# Designing an antibody Fv against YqfC

The target is the sporulation protein YqfC from Anaerofustis, or possibly one domain of it.

Target sequence: MKNFINDTKEKLTKSLQLPEEILLEKLNIEIMGNEKMNIINHKGIIFYSPENIRINTSSGLLSINGKDLLLSTLISEELIIEGQITSIEYII

Starting Fv: VH: EVQLVESGGGLVKPGGSLKLSCAASGFTFDDYNMSWVRQTPEKRLEWVAMILSYEDETYYPDSVKGRFTISRDNAKNTLYLQMSSLRSEDTAMYYCARQSFSLDLDYWGQGTLVTVSA VL: DIQMTQSPASQSASLGESVTITCLASQTIPILLAWYQQKPGKSPQLLIYAASNLADGVPSRFSGSGSGTKFSFKISSLQAEDFVSYYCQQIFGHPYTFGGGTKLEIK

Structure prediction before any mutation:
Amino acid sequence: MKNFINDTKEKLTKSLQLPEEILLEKLNIEIMGNEKMNIINHKGIIFYSPENIRINTSSGLLSINGKDLLLSTLISEELIIEGQITSIEYII
Amino acid sequence: EVQLVESGGGLVKPGGSLKLSCAASGFTFDDYNMSWVRQTPEKRLEWVAMILSYEDETYYPDSVKGRFTISRDNAKNTLYLQMSSLRSEDTAMYYCARQSFSLDLDYWGQGTLVTVSA
Amino acid sequence: DIQMTQSPASQSASLGESVTITCLASQTIPILLAWYQQKPGKSPQLLIYAASNLADGVPSRFSGSGSGTKFSFKISSLQAEDFVSYYCQQIFGHPYTFGGGTKLEIK
Repeated sequence: MKNFINDTKEKLTKSLQLPEEILLEKLNIEIMGNEKMNIINHKGIIFYSPENIRINTSSGLLSINGKDLLLSTLISEELIIEGQITSIEYII
Repeated sequence: EVQLVESGGGLVKPGGSLKLSCAASGFTFDDYNMSWVRQTPEKRLEWVAMILSYEDETYYPDSVKGRFTISRDNAKNTLYLQMSSLRSEDTAMYYCARQSFSLDLDYWGQGTLVTVSA
Repeated sequence: DIQMTQSPASQSASLGESVTITCLASQTIPILLAWYQQKPGKSPQLLIYAASNLADGVPSRFSGSGSGTKFSFKISSLQAEDFVSYYCQQIFGHPYTFGGGTKLEIK
């Protein structure tokens, strides 16, 4: 059932030329330089400090390290991190 | 329905110890960070301990560090606060609270009163 | 520690009026601020998270705004049940500190 539904969504995505991550509700991480990070379809924040942010995702716990990190946006499907990002690590 | 029920408060002399418990129900306890927050007789709210869902990392303010220990038993859906070397300024209503995934405290128990008096 | 200076400490108002409560942070805390309501003899209840988002089931007469160092909480069209205490909390840096509280009293 899930695989069939996902296959159908992927076919529709290609036919309509929409971004795949929007239609499939998958984790999407967009990094602009080392200063800004947009995370779509996150599962919430576990820990925040200016040096470390830990985020639940469907792909595991995401740990973001840096300097002067701050959350500029936090809504149900999207969060935006700004600051100086030094490393990004999945902790599985 | 999310429920948090504290117990273990009471009257204790300075230098004494108490262990508070918080029974949790209505949610997947293992997934959530949990906190203890106290309210003094002057109605000030003070955060006093947090334990993460991940690796049970713990955090304390300087006012209680070394005297208070937060712990959890995920099998029993129970949060604990071990308090030692109690002082008169530790007199407060102690609340168990769940930390949401937006980091705020979205559910609070009804509290348990701790009185430290000679 | 981040100090949260909440004002006023008490406020009198009449039914149907609007009031605004302010929290000032001692340093910048972009949006990680919550507002709580506490009725006498009860535990606090979350009203506003991330500075401006209403918690589930909270009436729309409550609102929050601000970022950085100045945060405002507003109650429009005061109801009898609103004359209780309110607290802000910063969740940006340990220790997570609360404002001193505001007691709202009916005139």

The site is a largely hydrophobic surface of strands and adjoining loops, including target Ile45, Ile46, Phe47, Tyr48 and Leu71, with charged Arg54 alongside. Every structure here, and every gain, loss or tie, is a computational estimate rather than a measurement.

Each candidate is compared with the baseline, the best design so far. Numbering is sequential along each chain, and residues without a heavy-chain or light-chain label belong to the target.

## CDR-H3 and the surface around Ile46

Heavy-chain Tyr54 rests on Leu61 and Ile91, and light-chain Phe92 on Tyr48 and Pro50. Heavy-chain Phe101 contacts Gly44 and Ile46 and forms a backbone hydrogen bond with Ile45. Do phenylalanine in place of heavy-chain Tyr54, leucine in place of light-chain Phe92 and aspartate in place of heavy-chain Phe101 strengthen or weaken the predicted complex?

They weaken it, and the baseline stays. No reliable binding arrangement emerges. Trading two rings for smaller side chains, one charged, may cost hydrophobic contact, but the three effects cannot be separated.

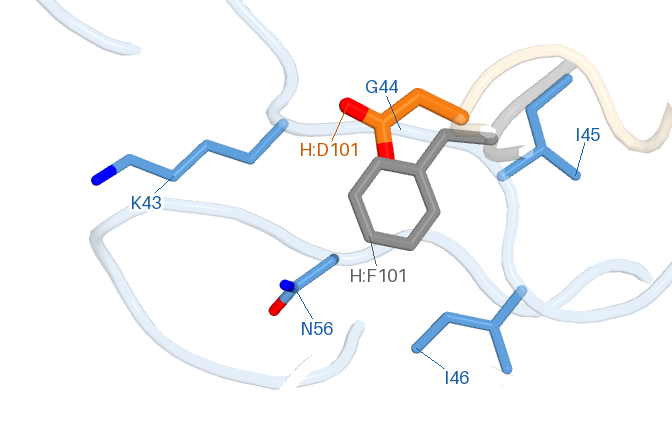
Aspartate in place of heavy-chain Phe101 near target Gly44, Ile45 and Ile46, with the old side chain gray, the new one orange and target residues blue. The close-ups each come from a single predicted structure, whose polar contacts are dashed; the text follows the consensus of the predictions, so the two can differ.

Heavy-chain Gln99 only grazes Ile46. Does glycine in its place leave the predicted affinity intact?

No, it actually increases, and this becomes the baseline. The glycine makes no lasting contact, but heavy-chain Phe101 shifts from Gly44 and Ile46 toward Leu74 and Ile75, and heavy-chain Leu52 reaches Ile46. Light-chain Phe92 loses Pro50. Removing the side chain probably gives CDR-H3 room to settle differently.

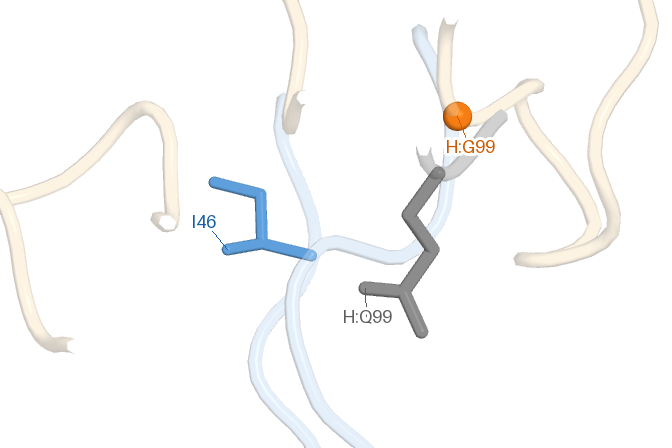
Glycine in place of heavy-chain Gln99, beside target Ile46.

Heavy-chain Leu52 now touches Ile46 and Phe47, heavy-chain Tyr54 touches Ile46, Leu61 and Ile91, and heavy-chain Leu103 touches Ile45 and Ile46. Should glutamines in place of the first two and tyrosine in place of the third make the binder stick better?

No, predicted binding is far worse, and the candidate is dropped. The model cannot place it with confidence. Polar amides may cover this greasy patch poorly, and the tyrosine may be too bulky.

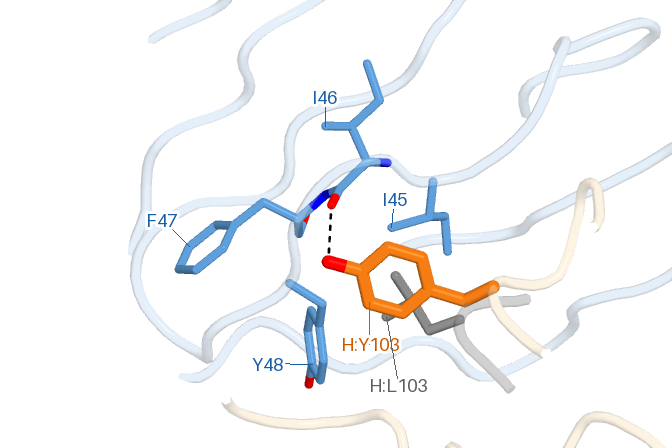
Tyrosine in place of heavy-chain Leu103, near target Ile45, Ile46, Phe47 and Tyr48.

The next candidate has arginine in place of heavy-chain Leu103, which lies against Ile45 and Ile46. It also has leucines in place of light-chain Tyr49, a framework residue brushing Leu74, Ile75 and Ser76, and light-chain Phe92, which contacts Tyr48. Would you expect a looser hold?

Yes, the modelled hold is much looser, so the baseline stands. There is no dependable structure to inspect. A charge against two isoleucines is a plausible cause, although either lost ring could contribute.

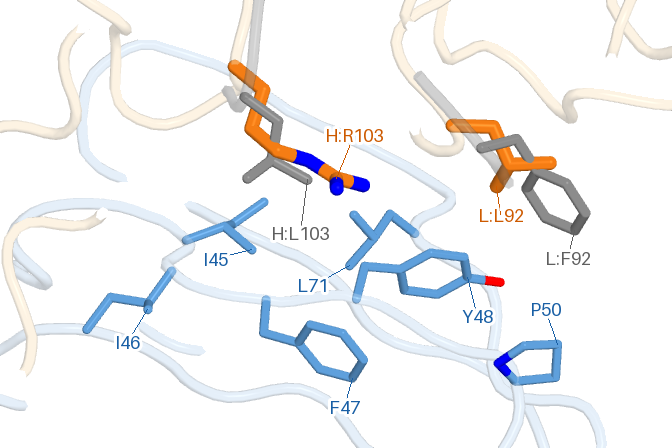
Arginine in place of heavy-chain Leu103 and leucine in place of light-chain Phe92, with target Ile45, Ile46, Tyr48 and Pro50.

## CDR-L1 and the patches at Leu71 and Leu74

Light-chain Ile31 contacts Leu71, light-chain Leu32 contacts Tyr48 and Leu71, and light-chain Phe92 contacts Tyr48. Do leucine, proline and aspartate in their respective places strengthen or weaken the modelled complex?

They weaken it and are discarded. The leucine reaches Tyr48 and Leu71, and the aspartate still meets Tyr48, but the proline keeps only a faint touch on Leu71. Heavy-chain Phe101 gains Gly44 while losing Leu74, Ile75 and Ser76, suggesting that the disturbance spreads across the interface.

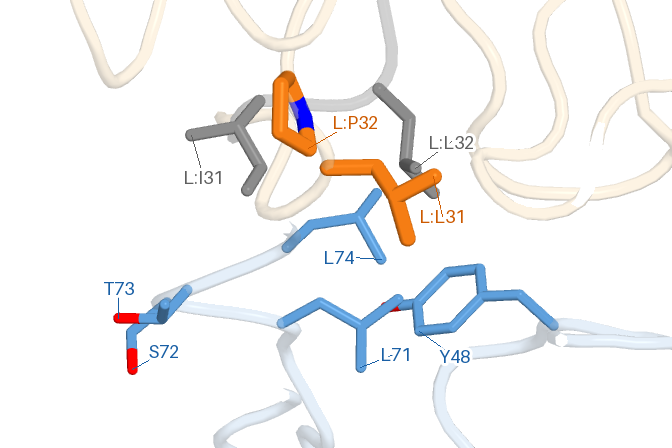
Leucine in place of light-chain Ile31 and proline in place of light-chain Leu32, near target Tyr48, Leu71 and Thr73.

Heavy-chain Ser53 skims Ile46, heavy-chain Phe101 lies against His42, Leu74, Ile75 and Ser76, and light-chain Pro30 rests on Leu70. Do phenylalanine, tryptophan and glycine in their respective places leave the computed affinity intact?

No, it rises, and all three enter the baseline. The phenylalanine packs against Ile46, which heavy-chain Leu52 and Leu103 give up. The tryptophan adds Gly44 and keeps the earlier contacts, including the backbone bond to Ile45. The glycine hardly reaches Leu70, while light-chain Phe92 regains Pro50. Greater aromatic coverage is a likely explanation, though no mutation can be credited alone.

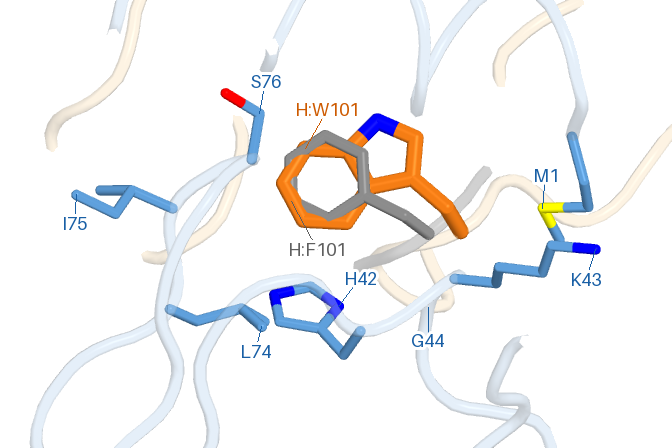
Tryptophan in place of heavy-chain Phe101, among target His42, Gly44, Leu74, Ile75 and Ser76.

Light-chain Leu32 sits against Tyr48 and Leu71. Should methionine in its place make the binder stick better?

No, predicted binding is worse, and leucine stays. Methionine keeps both partners, while heavy-chain Leu103 gains Tyr48 and light-chain His94 gains Phe47. These contacts do not explain the loss; perhaps the branched, less flexible leucine fits better.

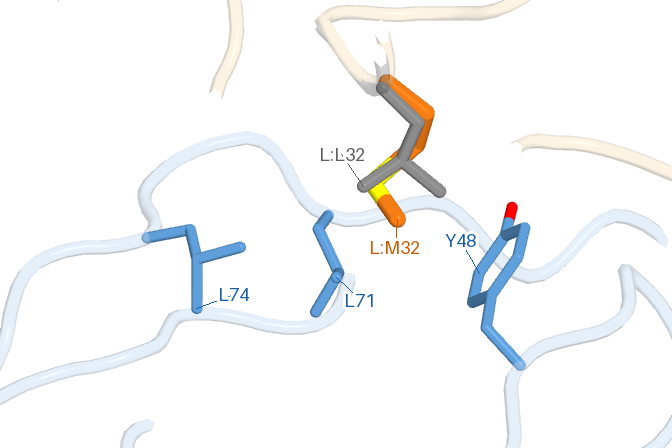
Methionine in place of light-chain Leu32, near target Tyr48, Leu71 and Leu74.

## Acidic positions in the heavy-chain loops

Heavy-chain Asp31 has no regular partner on the target. Would you expect histidine in its place to loosen the hold?

No, the predicted hold is about the same, and the baseline is kept. Histidine finds no partner either, which probably explains the tie, although light-chain Ile31 loses contact with Leu71.

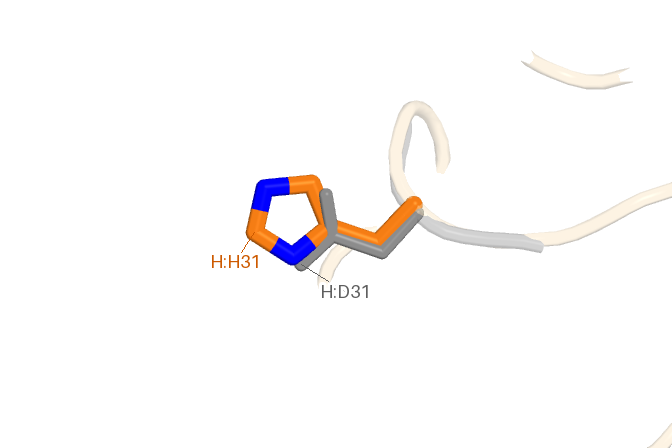
Histidine in place of heavy-chain Asp31, with no target residue close enough to draw.

Heavy-chain Glu55 also lacks a steady contact. Does asparagine in its place strengthen or weaken the computed complex?

It does neither appreciably and is not adopted. The asparagine just brushes target Arg54, while heavy-chain Tyr54 hydrogen-bonds to that arginine and, along with heavy-chain Leu103, gains Ile46. These additions apparently bring little net benefit.

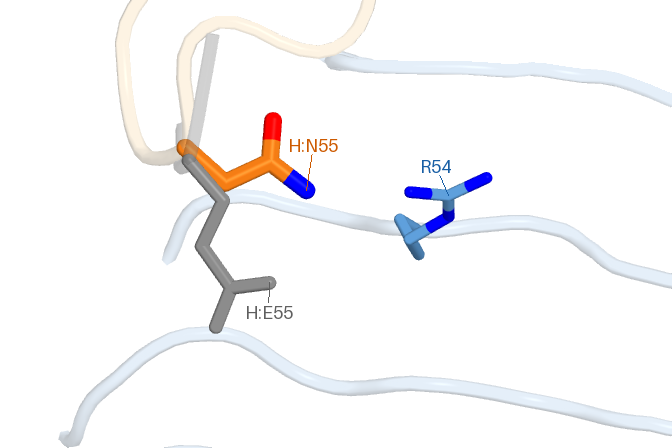
Asparagine in place of heavy-chain Glu55, beside target Arg54.

Heavy-chain Trp101 covers His42, Gly44, Leu74, Ile75 and Ser76, whereas heavy-chain Asp104 and Leu105 make no consistent target contact. Do phenylalanine, glycine and phenylalanine in their respective places leave the predicted affinity intact?

No, it drops sharply, and the candidate is set aside. Heavy-chain Phe101 keeps the Ile45 backbone bond but packs only against Gly44 and Ile46. Heavy-chain Ser102 loses Leu74, though light-chain Asn53 gains a hydrogen bond to its backbone. Since phenylalanine reached Leu74 in an earlier baseline, the other two mutations may be reshaping the loop without touching the target.

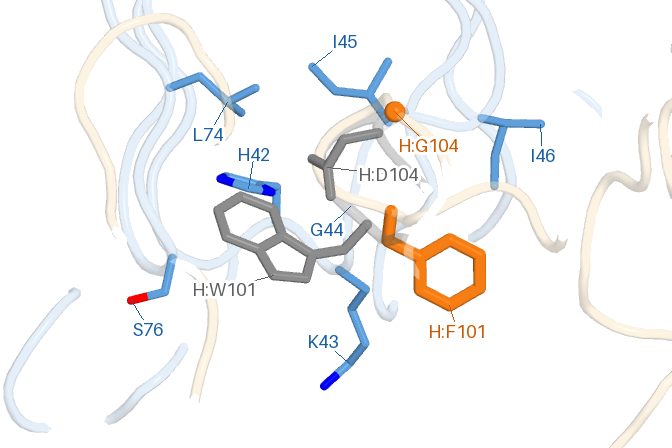
Phenylalanine in place of heavy-chain Trp101 and glycine in place of heavy-chain Asp104, with target His42, Gly44, Ile46 and Leu74.

## Contacts along the strands

Heavy-chain Tyr54 contacts Leu61, light-chain Gly30 grazes Leu70, and light-chain Leu32 contacts Tyr48 and Leu71. Should phenylalanine, glutamine and tryptophan in their respective places make the binder stick better?

No, predicted binding is much worse, leaving the baseline unchanged. The position of the Fv becomes uncertain. Tryptophan may crowd the space that leucine fills, but the other mutations could share the blame.

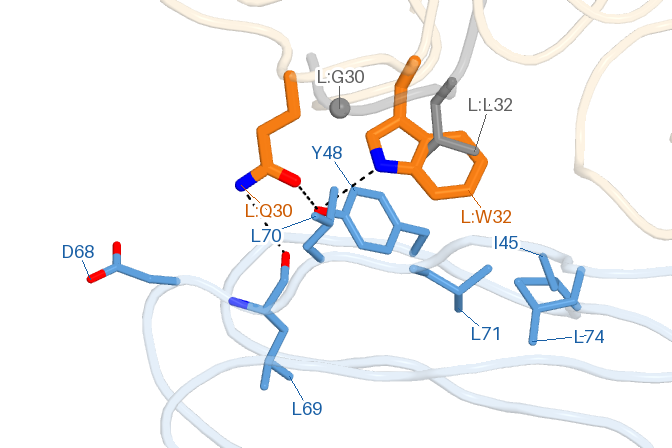
Tryptophan in place of light-chain Leu32 and glutamine in place of light-chain Gly30, near target Tyr48, Leu70 and Leu71.

Heavy-chain Asn33 hydrogen-bonds to the backbone of Ile46. Would you expect leucine in its place to loosen the hold?

Yes, the modelled hold loosens greatly, so asparagine stays. Leucine packs against Ile46 but cannot supply the hydrogen bond, and heavy-chain Trp101 loses Gly44. Even on a hydrophobic surface, an exposed backbone group seems to need a polar partner.

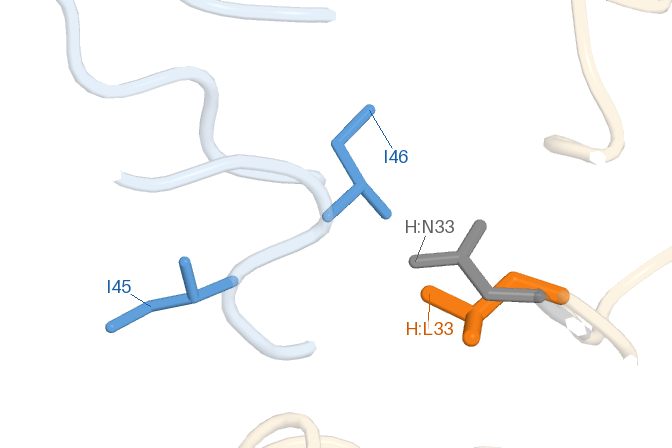
Leucine in place of heavy-chain Asn33, beside target Ile45 and Ile46.

Light-chain Ile31 rests on Leu71 and Thr73. Does asparagine in its place strengthen or weaken the predicted complex?

It weakens it greatly and is rejected. Asparagine hydrogen-bonds to the Leu71 backbone, and heavy-chain Leu103 gains Tyr48, but the isoleucine's packing is gone. Here a new hydrogen bond apparently cannot repay the lost nonpolar contact.

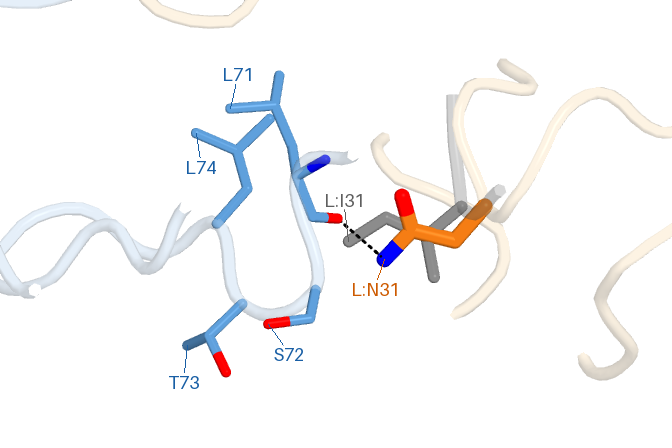
Asparagine in place of light-chain Ile31, near target Leu71, Ser72 and Thr73.

## The Arg54 side and the rim

Heavy-chain Tyr54 leans on Leu61, while heavy-chain Glu55 and light-chain His94 have no steady partners. Do aspartate, asparagine and phenylalanine in their respective places leave the computed affinity intact?

No, it increases, and this candidate becomes the baseline. The aspartate forms a salt bridge with target Arg54 and contacts Ile46 and Leu61. The phenylalanine packs against Phe47, and the asparagine again only brushes the arginine. Because that asparagine was neutral alone, the gain probably comes from the charge pair, the aromatic contact or both.

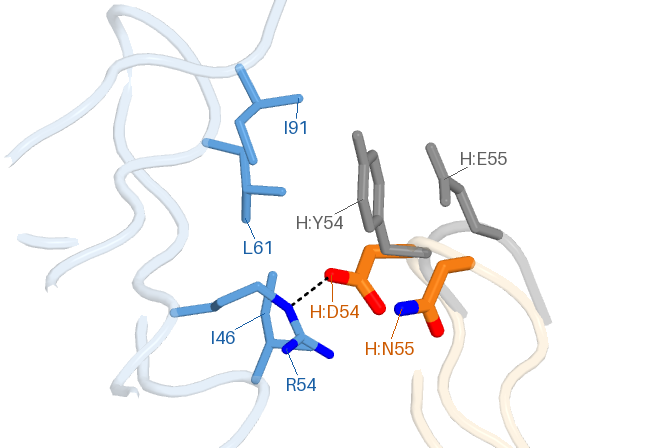
Aspartate in place of heavy-chain Tyr54 and asparagine in place of heavy-chain Glu55, with target Ile46, Arg54 and Leu61.

Heavy-chain Asp54 holds that salt bridge, heavy-chain Tyr59 contacts Phe47, and heavy-chain Trp101 spans His42, Gly44 and Leu74 through Ser76. Should glutamine, isoleucine and serine in their respective places make the binder stick better?

No, predicted binding is far worse, and none is kept. Glutamine offers target Arg54 a hydrogen bond instead of a charge pair, isoleucine retains Phe47, and light-chain Phe92 gains Leu70. Serine preserves the Ile45 backbone bond but packs only against Gly44. The lost ring coverage and salt bridge are both plausible causes.

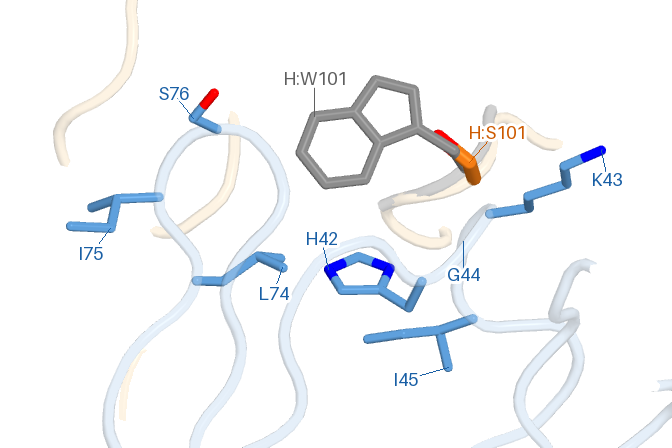
Serine in place of heavy-chain Trp101, with target His42, Gly44, Ile45, Leu74, Ile75 and Ser76.

Heavy-chain Asp30 makes no lasting contact with the target. Would you expect glutamate in its place to loosen the hold?

No, the predicted hold is essentially unchanged, and the baseline remains. Glutamate carries the same charge and is equally unengaged, so little effect is unsurprising.

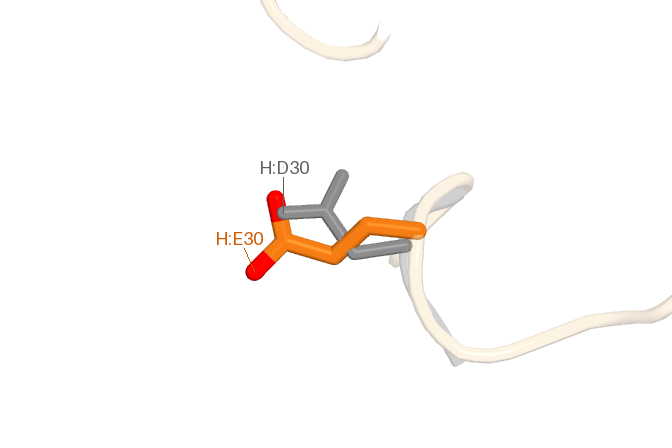
Glutamate in place of heavy-chain Asp30, with no target residue near enough to show.

## What this target wants

The best design carries heavy-chain Phe53, Asp54, Asn55, Gly99 and Trp101, with light-chain Gly30 and Phe94. Its interface is modelled with confidence, and it is predicted to bind far better than the starting Fv.

Final Fv: VH: EVQLVESGGGLVKPGGSLKLSCAASGFTFDDYNMSWVRQTPEKRLEWVAMILFDNDETYYPDSVKGRFTISRDNAKNTLYLQMSSLRSEDTAMYYCARGSWSLDLDYWGQGTLVTVSA VL: DIQMTQSPASQSASLGESVTITCLASQTIGILLAWYQQKPGKSPQLLIYAASNLADGVPSRFSGSGSGTKFSFKISSLQAEDFVSYYCQQIFGFPYTFGGGTKLEIK

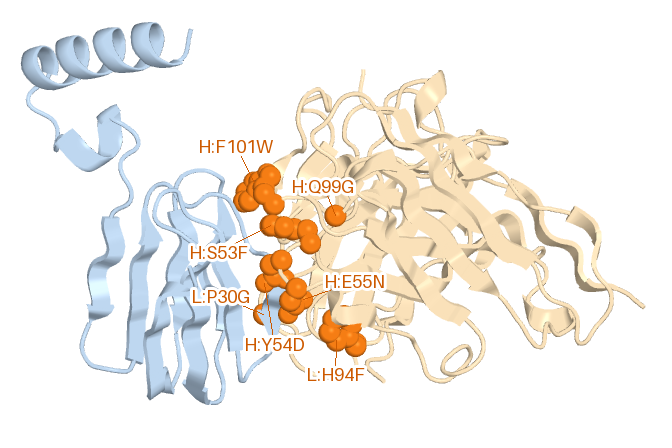
The whole final complex, with the target pale blue, the binder pale orange and side chains that differ from the start as orange spheres.

The predictions favor broad hydrophobic coverage with a few well-placed polar contacts. The clearest evidence comes from single mutations: glycine at heavy-chain 99, asparagine at heavy-chain 33 for the Ile46 backbone, and branched nonpolar Ile31 and Leu32 on the light chain against Leu71.

Combined mutations also favor a large aromatic at heavy-chain 101 between His42 and Leu74, rings at heavy-chain 53 and light-chain 94 against Ile46 and Phe47, and an acid at heavy-chain 54 facing target Arg54. Heavy-chain Leu52, Tyr59 and Leu103 and light-chain Phe92 complete the nonpolar surface, and every candidate that replaces one is predicted to fare worse, though always with other mutations present.

The models argue against putting charged or small polar side chains on the hydrophobic patches, giving up the heavy-chain Asn33 hydrogen bond, or assuming that more contacts mean a better design. The substitutions tried alone at heavy-chain 30, 31 and 55 make little predicted difference.